Nanobody design against an ACB domain-containing protein from Streptomyces

The binder covered a mostly helical face of this ACB domain-containing protein from Streptomyces, where aromatic and aliphatic side chains lay among charged ones, along with a loop near the amino terminus. It was a nanobody of 121 residues, numbered sequentially along the chain rather than by an antibody scheme.

Target sequence: MSVGLDNPEFAQAAENIKRLTDTPDTDTRLKLYAYFQQAIIGDASTHAPAGTLDFAAKAKWHAWNEVRGMDQSEATLKYIELAKAVLQR

Starting nanobody: QVQLVESGGGLVQAGGSLRLSCAASGFTSSILVFYWYRQAPGKEREWVAAIPVERGTTRYADSVKGRFTISRDNAKNTVYLQMNSLKPEDTAVYYCNVASDSDDFLISMYWGQGTQVTVSA

Backbone model:
């Protein structure tokens, strides 16, 4: 199975999600972010961002770190599943 | 304002080579991944190659593995596609695509205008 953006369904889901005018809640957006990053890159860095007031960066890292160890093919499927649920609200 | 400008397309005989460039400017958030896509006449757009900015490995569609190489110049915020051993089926408009981070936690996708590659038999 193709992973990340080499999967056309994943790529289209990412485009559709960004175009929403009724965006999902913060927890859902962070899960989409986490699955996207896991599907594209893999595991988050081993340490959270330190010494920063950038709360968005910290939230992104924590969400991404919660899916540590998930392989790229599974993360690709999880992103697609969540994106479809959001798009059908 | 975000701009992606592709260049380097053209007409080449089968077996030849071309090098495409895509210069990115105007981004206020981090670029995460550069991609190349292509679209042949009458076909859906298809992914060709990807290069993550910070971590990860380059990736290629099976149809181009061993023939195409994606690379980037960190200093110039520019991504390249070296295309060798070109075949007529590589004929397409090639698009640069960028996945960018954002503060709303949704990945933004930006597309260039495309550059035509035509491979004659």
């Amino acid at each position: 199975m193709s992973v990340g953006l080499d999967n056309p369904e994943f790529a289209q889901a990412a485009e559709n999600i960004k175009r929403l005018t009724d965006t999902p809640d913060t927890d859902t957006r962070l899960k989409l972010y986490a699955y996207f990053q896991q599907a594209i890159i893999g595991d988050a860095s081993t340490h959270a961002p330190a010494g920063t007031l950038d709360f968005a960066a910290k939230a992104k890292w924590h969400a991404w770190n919660e899916v540590r160890g998930m392989d790229q093919s599974e993360a690709t499927l999880k992103y697609i599943e969540l994106a479809k649920a959001v798009l059908q609200r | 304002q975000v701009q992606l400008v592709e260049s380097g397309g053209g007409l080449v005989q089968a077996g030849g080579s071309l090098r495409l460039s895509c210069a990115a400017s105007g981004f206020t958030s981090s670029i995460l991944v550069f991609y190349w896509y292509r679209q042949a006449p009458g076909k859906e757009r298809e992914w060709v190659a990807a290069i993550p900015v910070e971590r990860g490995t380059t990736r290629y569609a099976d149809s181009v593995k061993g023939r195409f190489t994606i690379s980037r110049d960190n200093a110039k915020n520019t991504v390249y596609l070296q295309m060798n051993s070109l075949k007529p089926e590589d004929t397409a408009v090639y698009y640069c695509n960028v996945a960018s981070d954002s503060d709303d936690f949704l990945i933004s996708m930006y597309w260039g205008q495309g550059t035509q590659v035509t491979v004659s038999a």

Every structure and outcome here was computed, and none was measured in an assay. Each design made one or more swaps in the best nanobody so far, called the incumbent, and was compared with it.

The first design changed aspartate 104 to phenylalanine, phenylalanine 105 to leucine and leucine 106 to tryptophan. The predicted effect on binding was very unfavorable, and no reliable complex emerged. In the incumbent's CDR3 loop, Asp104 formed a salt bridge with target Lys18, Phe105 lay against target Arg29, Leu30 and Lys60, and Leu106 met target Ile17. Losing a charge while reshaping two hydrophobic anchors probably disturbed the whole segment.

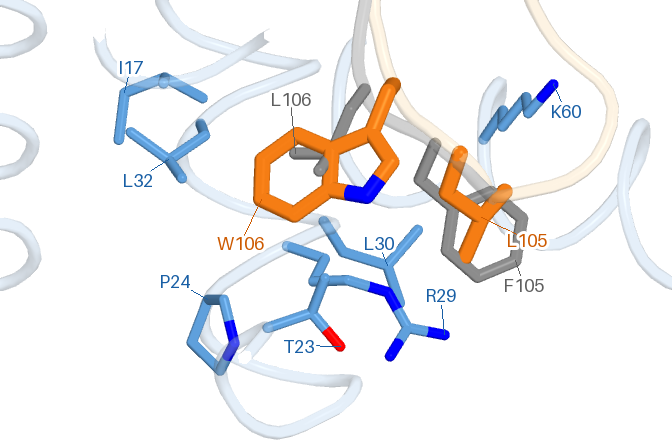
Phenylalanine 105 to leucine and leucine 106 to tryptophan near target Ile17, Arg29 and Leu30, with old side chains gray, new ones orange and target residues blue. Only one of the repeated predictions is pictured each time, with dashes for its possible hydrogen bonds; some don't hold up in repeat predictions, and the text doesn't count them.

Scoring arginine 55 to glycine, isoleucine 107 to alanine and serine 108 to glutamine suggested much poorer predicted binding, with no dependable placement. Arg55 in CDR2 had hydrogen-bonded to the backbone of target Asp43, Ile107 had rested on target Tyr33 and Phe36, and Ser108 had hydrogen-bonded to target Lys18. Any of these could have mattered.

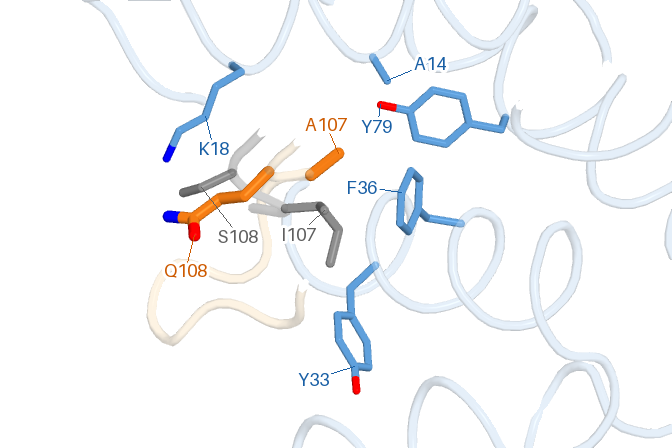
Isoleucine 107 to alanine and serine 108 to glutamine near target Lys18, Tyr33 and Phe36.

Predicted binding strength for leucine 32 to asparagine with arginine 55 to lysine seemed lower than the incumbent's. Position 32 in CDR1 only grazed target Gln37 either way. Lys55 kept the charge but lost the backbone hydrogen bond and most of the packing, hinting that arginine's broad guanidinium group mattered. Binder Asp104 also lost its salt bridge.

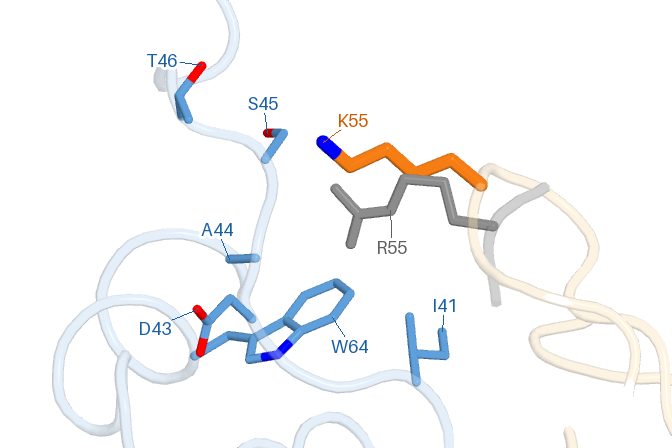
Arginine 55 to lysine near target Ile41, Asp43 and Ser45.

Methionine 109 to phenylalanine appeared inconsequential for predicted binding. The CDR3 ring kept contact with target Glu15 and exchanged target Leu5 for Ala14 and Phe36, apparently an even trade. Methionine stayed.

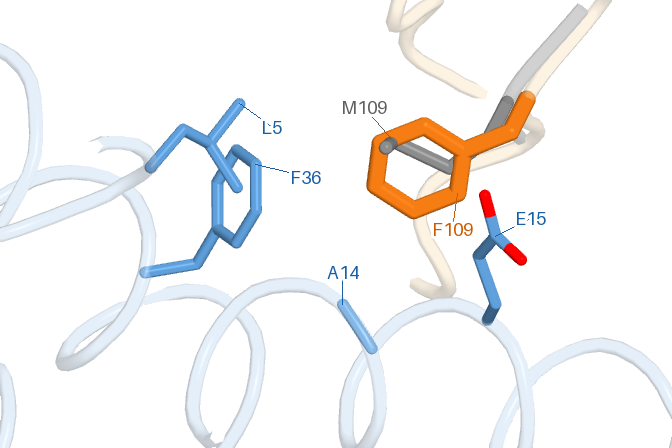
Methionine 109 to phenylalanine near target Leu5, Ala14, Glu15 and Phe36.

With isoleucine 107 to leucine, computed binding came out far weaker, and the model could not settle on a complex. These isomers differ only in where they branch, so shape or backbone preference beside target Tyr33 and Phe36 probably counted for more than hydrophobicity alone.

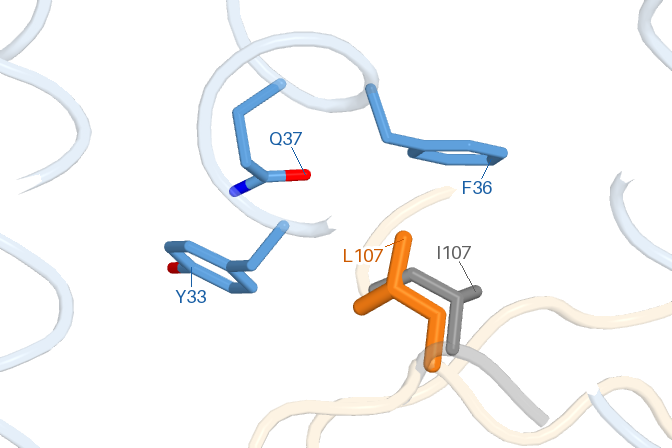
Isoleucine 107 to leucine near target Tyr33, Phe36 and Gln37.

Tyrosine 35 to valine had a favorable predicted effect, and this design became the incumbent. The CDR1 tyrosine had leaned on target Leu5, whereas valine hardly reached it, and binder Leu106 lost contact with target Ile17. The contacts did not explain the gain.

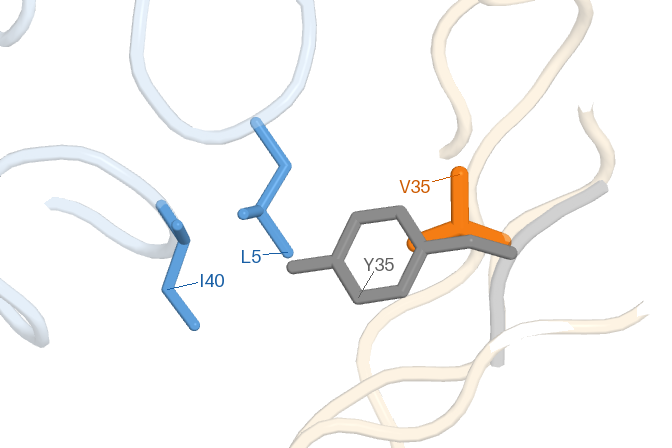
Tyrosine 35 to valine near target Leu5 and Ile40.

Scoring phenylalanine 34 to tyrosine, isoleucine 107 to proline and methionine 109 to phenylalanine suggested better predicted binding, and all three were carried forward. Position 34 made no lasting target contact as either residue. Pro107 retained target Phe36 but gave up Tyr33, and Phe109 also reached Phe36. Binder Leu106 gained target Ile17 and Leu32, plus a hydrogen bond from its backbone to target Lys18. Proline may have stiffened the loop in a useful shape, though no swap could take sole credit.

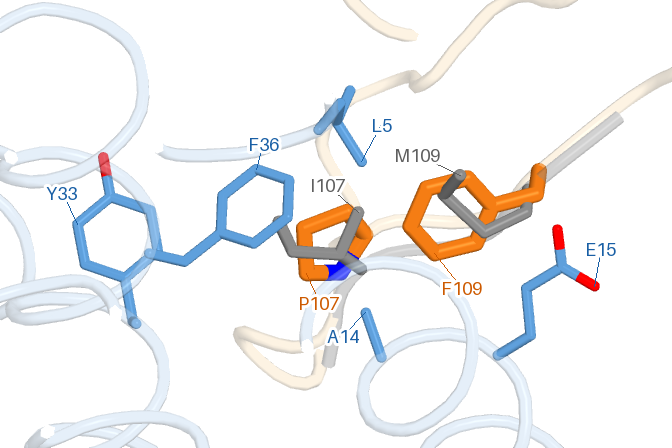
Methionine 109 to phenylalanine and isoleucine 107 to proline near target Ala14, Glu15, Tyr33 and Phe36.

Predicted binding for alanine 99 to glycine, serine 102 to glutamate and aspartate 104 to leucine seemed far below the incumbent's, with no trustworthy structure. Ala99 had only brushed target Phe36, while the Ser102 backbone had hydrogen-bonded to target Lys60. Leucine could not replace the salt bridge from Asp104 to target Lys18, one plausible cost among several.

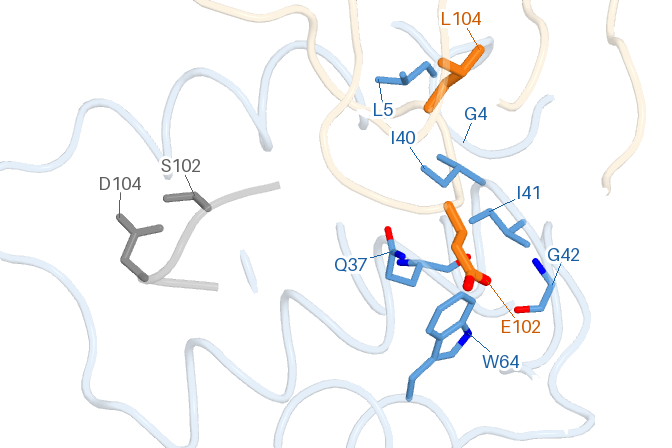
Aspartate 104 to leucine and serine 102 to glutamate, laid onto the earlier pose, with target Leu5, Gln37, Ile40 and Trp64.

Arginine 55 to isoleucine with proline 107 to methionine appeared highly detrimental to predicted binding. Ile55, unable to hydrogen-bond through its side chain, kept only target Ser45. Met107 reached both target Tyr33 and Phe36, but the nanobody shifted, breaking the salt bridge from binder Arg59 to target Asp6 and the Ser102 hydrogen bond. The added packing evidently did not compensate.

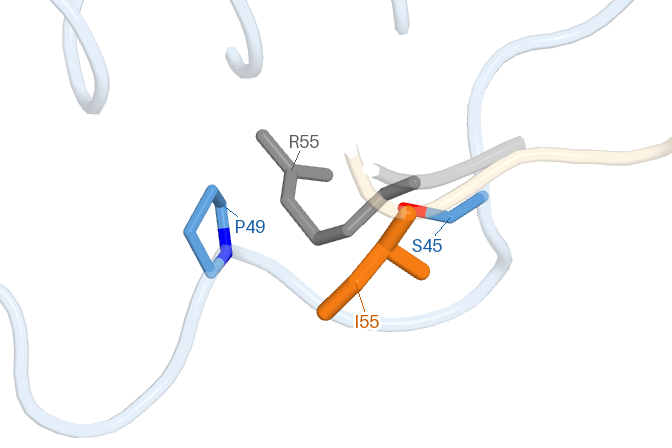
Arginine 55 to isoleucine near target Ser45 and Pro49, with the old binder laid onto the new pose.

With glycine 56 to alanine and proline 107 to isoleucine, modelled binding came out weaker. Position 56 in CDR2 lost its faint contact with target Ile41. Ile107 still met target Phe36, but binder Leu106 lost target Leu32 and its hydrogen bond to Lys18. Both had arrived with proline, supporting the idea that it positioned its neighbor, although the alanine may also have contributed.

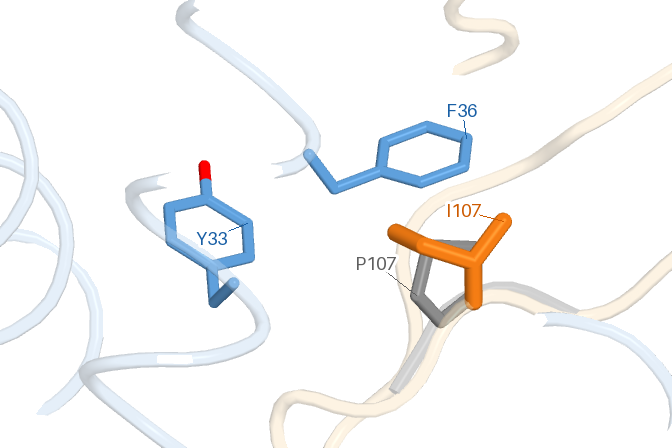
Proline 107 to isoleucine near target Tyr33 and Phe36.

Arginine 59 to lysine with leucine 106 to lysine was predicted to be strongly unfavorable. Lys59 in CDR2 did not keep the salt bridge to target Asp6. Lys106 left the contacts with target Ile17, Arg29 and Leu32 for Lys18 and Leu20, and the binder moved. A charged side chain probably suited this largely hydrophobic site poorly.

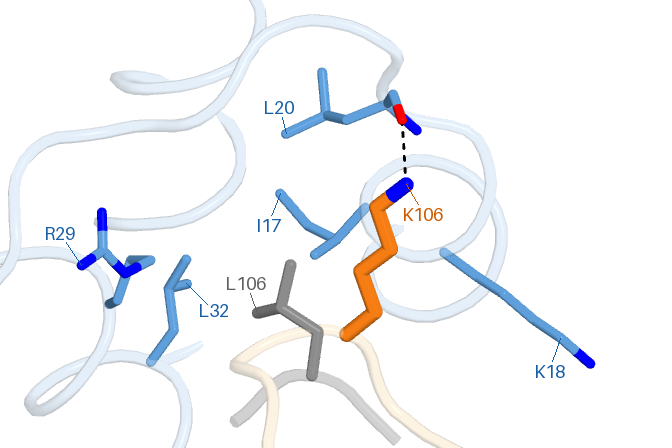
Leucine 106 to lysine near target Ile17, Lys18, Leu20 and Leu32.

Scoring leucine 32 to phenylalanine, valine 33 to glutamate and arginine 55 to glutamine suggested much poorer predicted binding. Binder Phe32 gained packing against target Phe36, Gln37 and Ile40, and Gln55 hydrogen-bonded to the backbone of target Ile41 instead of Asp43. In CDR1, Glu33 replaced a hydrophobic contact with target Ile40 by a negative charge near target Asp6, a likely repulsion.

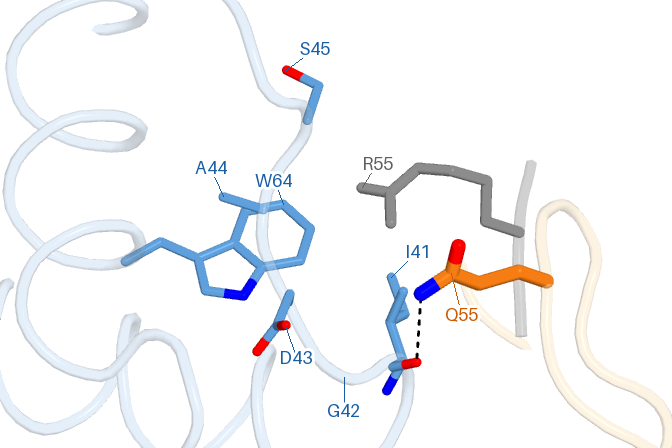
Arginine 55 to glutamine near target Ile41, Asp43 and Ser45.

Computed binding strength for serine 102 to phenylalanine seemed far lower than the incumbent's, and the placement was uncertain. Serine had bonded to target Lys60 through its backbone, which phenylalanine shares, so the contact alone did not explain this. The ring may have crowded the loop or altered its turn.

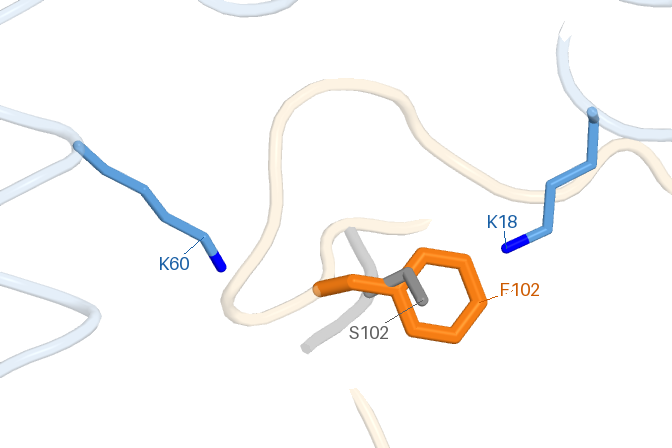
Serine 102 to phenylalanine, laid onto the earlier pose, near target Lys18 and Lys60.

Leucine 32 to threonine with proline 52 to threonine appeared detrimental to predicted binding. Both original residues had been marginal at the interface. Thr32 merely skimmed target Ile41, and Thr52 in CDR2 made no consistent contact. Binder Arg55 and Arg59 each lost a packing partner, suggesting an indirect effect on CDR2.

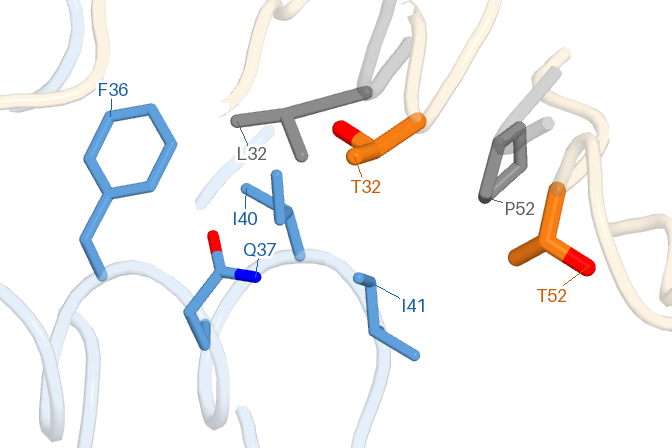
Leucine 32 and proline 52, each to threonine, near target Phe36, Gln37, Ile40 and Ile41.

With valine 35 to tyrosine and proline 52 to alanine, predicted binding came out stronger, giving a new incumbent. The restored tyrosine now met target Ala11. Ala52, previously a proline at the edge of target Ile40 and Ile41, joined binder Val33 and Ala50 around target Leu5. Since valine had earlier outdone tyrosine, the preference at 35 probably depended on its surroundings, perhaps on where Leu5 could sit.

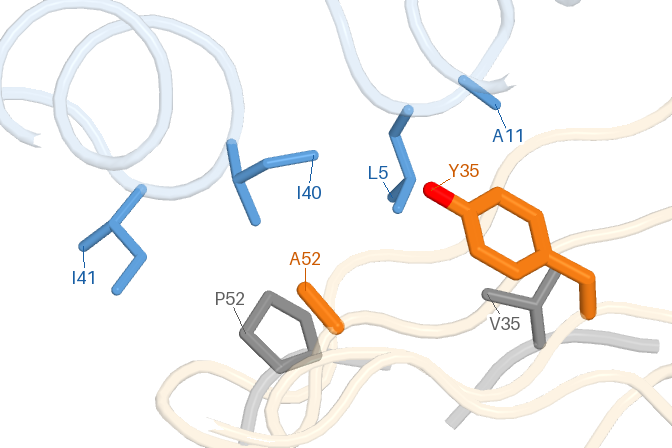
Proline 52 to alanine and valine 35 to tyrosine near target Leu5, Ala11 and Ile40.

Leucine 32 to glycine, glutamate 54 to histidine and arginine 59 to lysine had a very unfavorable predicted effect, leaving no credible complex. Binder Leu32 had been peripheral, but Glu54 in CDR2 had lain against target Ile41, and Arg59 had covered target Leu5 while pairing with Asp6. Lysine may again have been a poor substitute, though it was never tested alone.

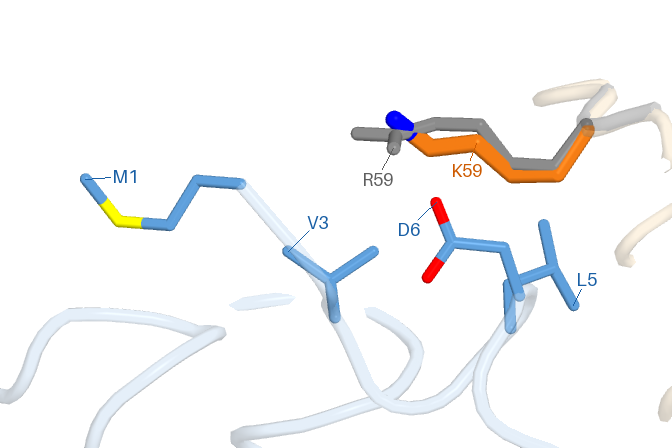
Arginine 59 to lysine, laid onto the earlier pose, near target Val3, Leu5 and Asp6.

Scoring tyrosine 35 to threonine, serine 102 to tryptophan and phenylalanine 109 to histidine suggested far poorer predicted binding, without a well-defined arrangement. The swaps changed the residues meeting target Ala11, Lys60, and Ala14 and Glu15, respectively. Tryptophan was a reasonable suspect, given the result for phenylalanine alone at 102.

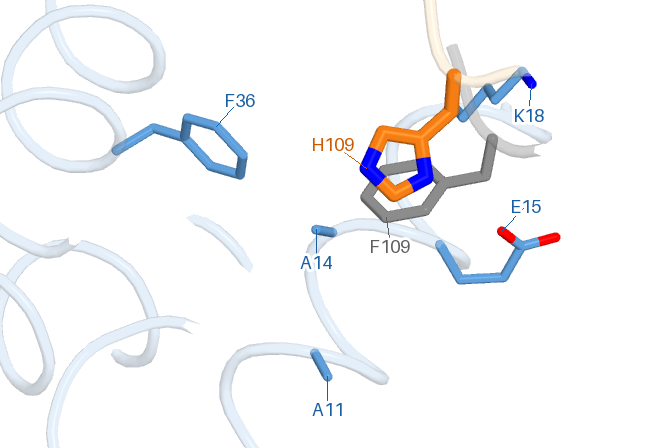
Phenylalanine 109 to histidine near target Ala14, Glu15 and Phe36.

Predicted binding for tyrosine 35 to histidine with serine 108 to threonine seemed much lower than the incumbent's. His35 met target Leu5 instead of Ala11, and Thr108 kept the hydrogen bond to target Lys18 while adding packing there. Binder Phe105 lost target Tyr33. These modest changes did not account for so large a drop.

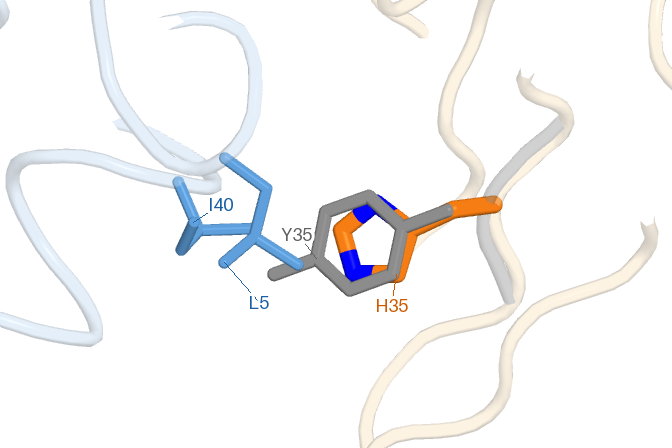
Tyrosine 35 to histidine near target Leu5 and Ile40, with the old binder laid onto the new pose.

The best design overall was the one that restored Tyr35 and introduced Ala52. Its predicted binding was far better than the starting nanobody's, and its interface was modelled with confidence. Four swaps remained: phenylalanine 34 to tyrosine, proline 52 to alanine, isoleucine 107 to proline and methionine 109 to phenylalanine.

Final nanobody: QVQLVESGGGLVQAGGSLRLSCAASGFTSSILVYYWYRQAPGKEREWVAAIAVERGTTRYADSVKGRFTISRDNAKNTVYLQMNSLKPEDTAVYYCNVASDSDDFLPSFYWGQGTQVTVSA

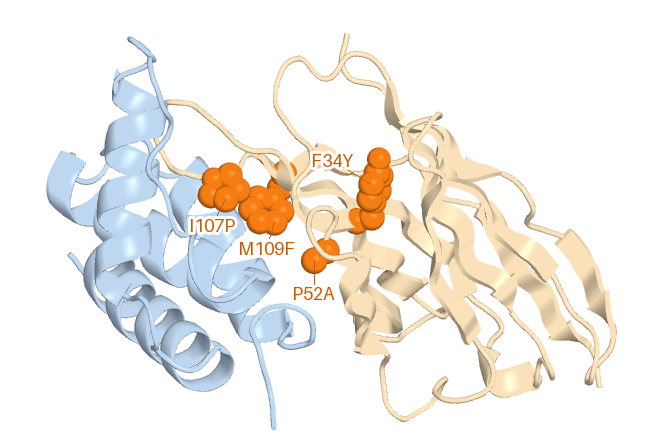
The whole final complex, with the target pale blue, the binder pale orange and side chains differing from the start as orange spheres.

Against this target, the predictions favored a CDR3 with a hydrophobic center and polar flanks. Binder Phe105 and Leu106 covered target Ile17, Arg29, Leu30, Leu32 and Tyr33, with Pro107 against target Phe36. Acidic Asp101 and Asp103 paired with target Lys60, and Asp104 with target Lys18. Small Ser102 and Ser108 hydrogen-bonded to those lysines, while position 109 accepted methionine or phenylalanine.

Elsewhere, the predictions favored small hydrophobic residues at binder positions 33, 50 and 52 around target Leu5, with Tyr35 in that setting, and arginines at 55 and 59 for the target's Asp43 backbone and Asp6 side chain. The clearest things to avoid, each tested alone, were phenylalanine at 102 and leucine at 107. Combined swaps also argued, less directly, against replacing either arginine, removing the acid at 104, or putting a positive charge at 106 or a negative one at 33.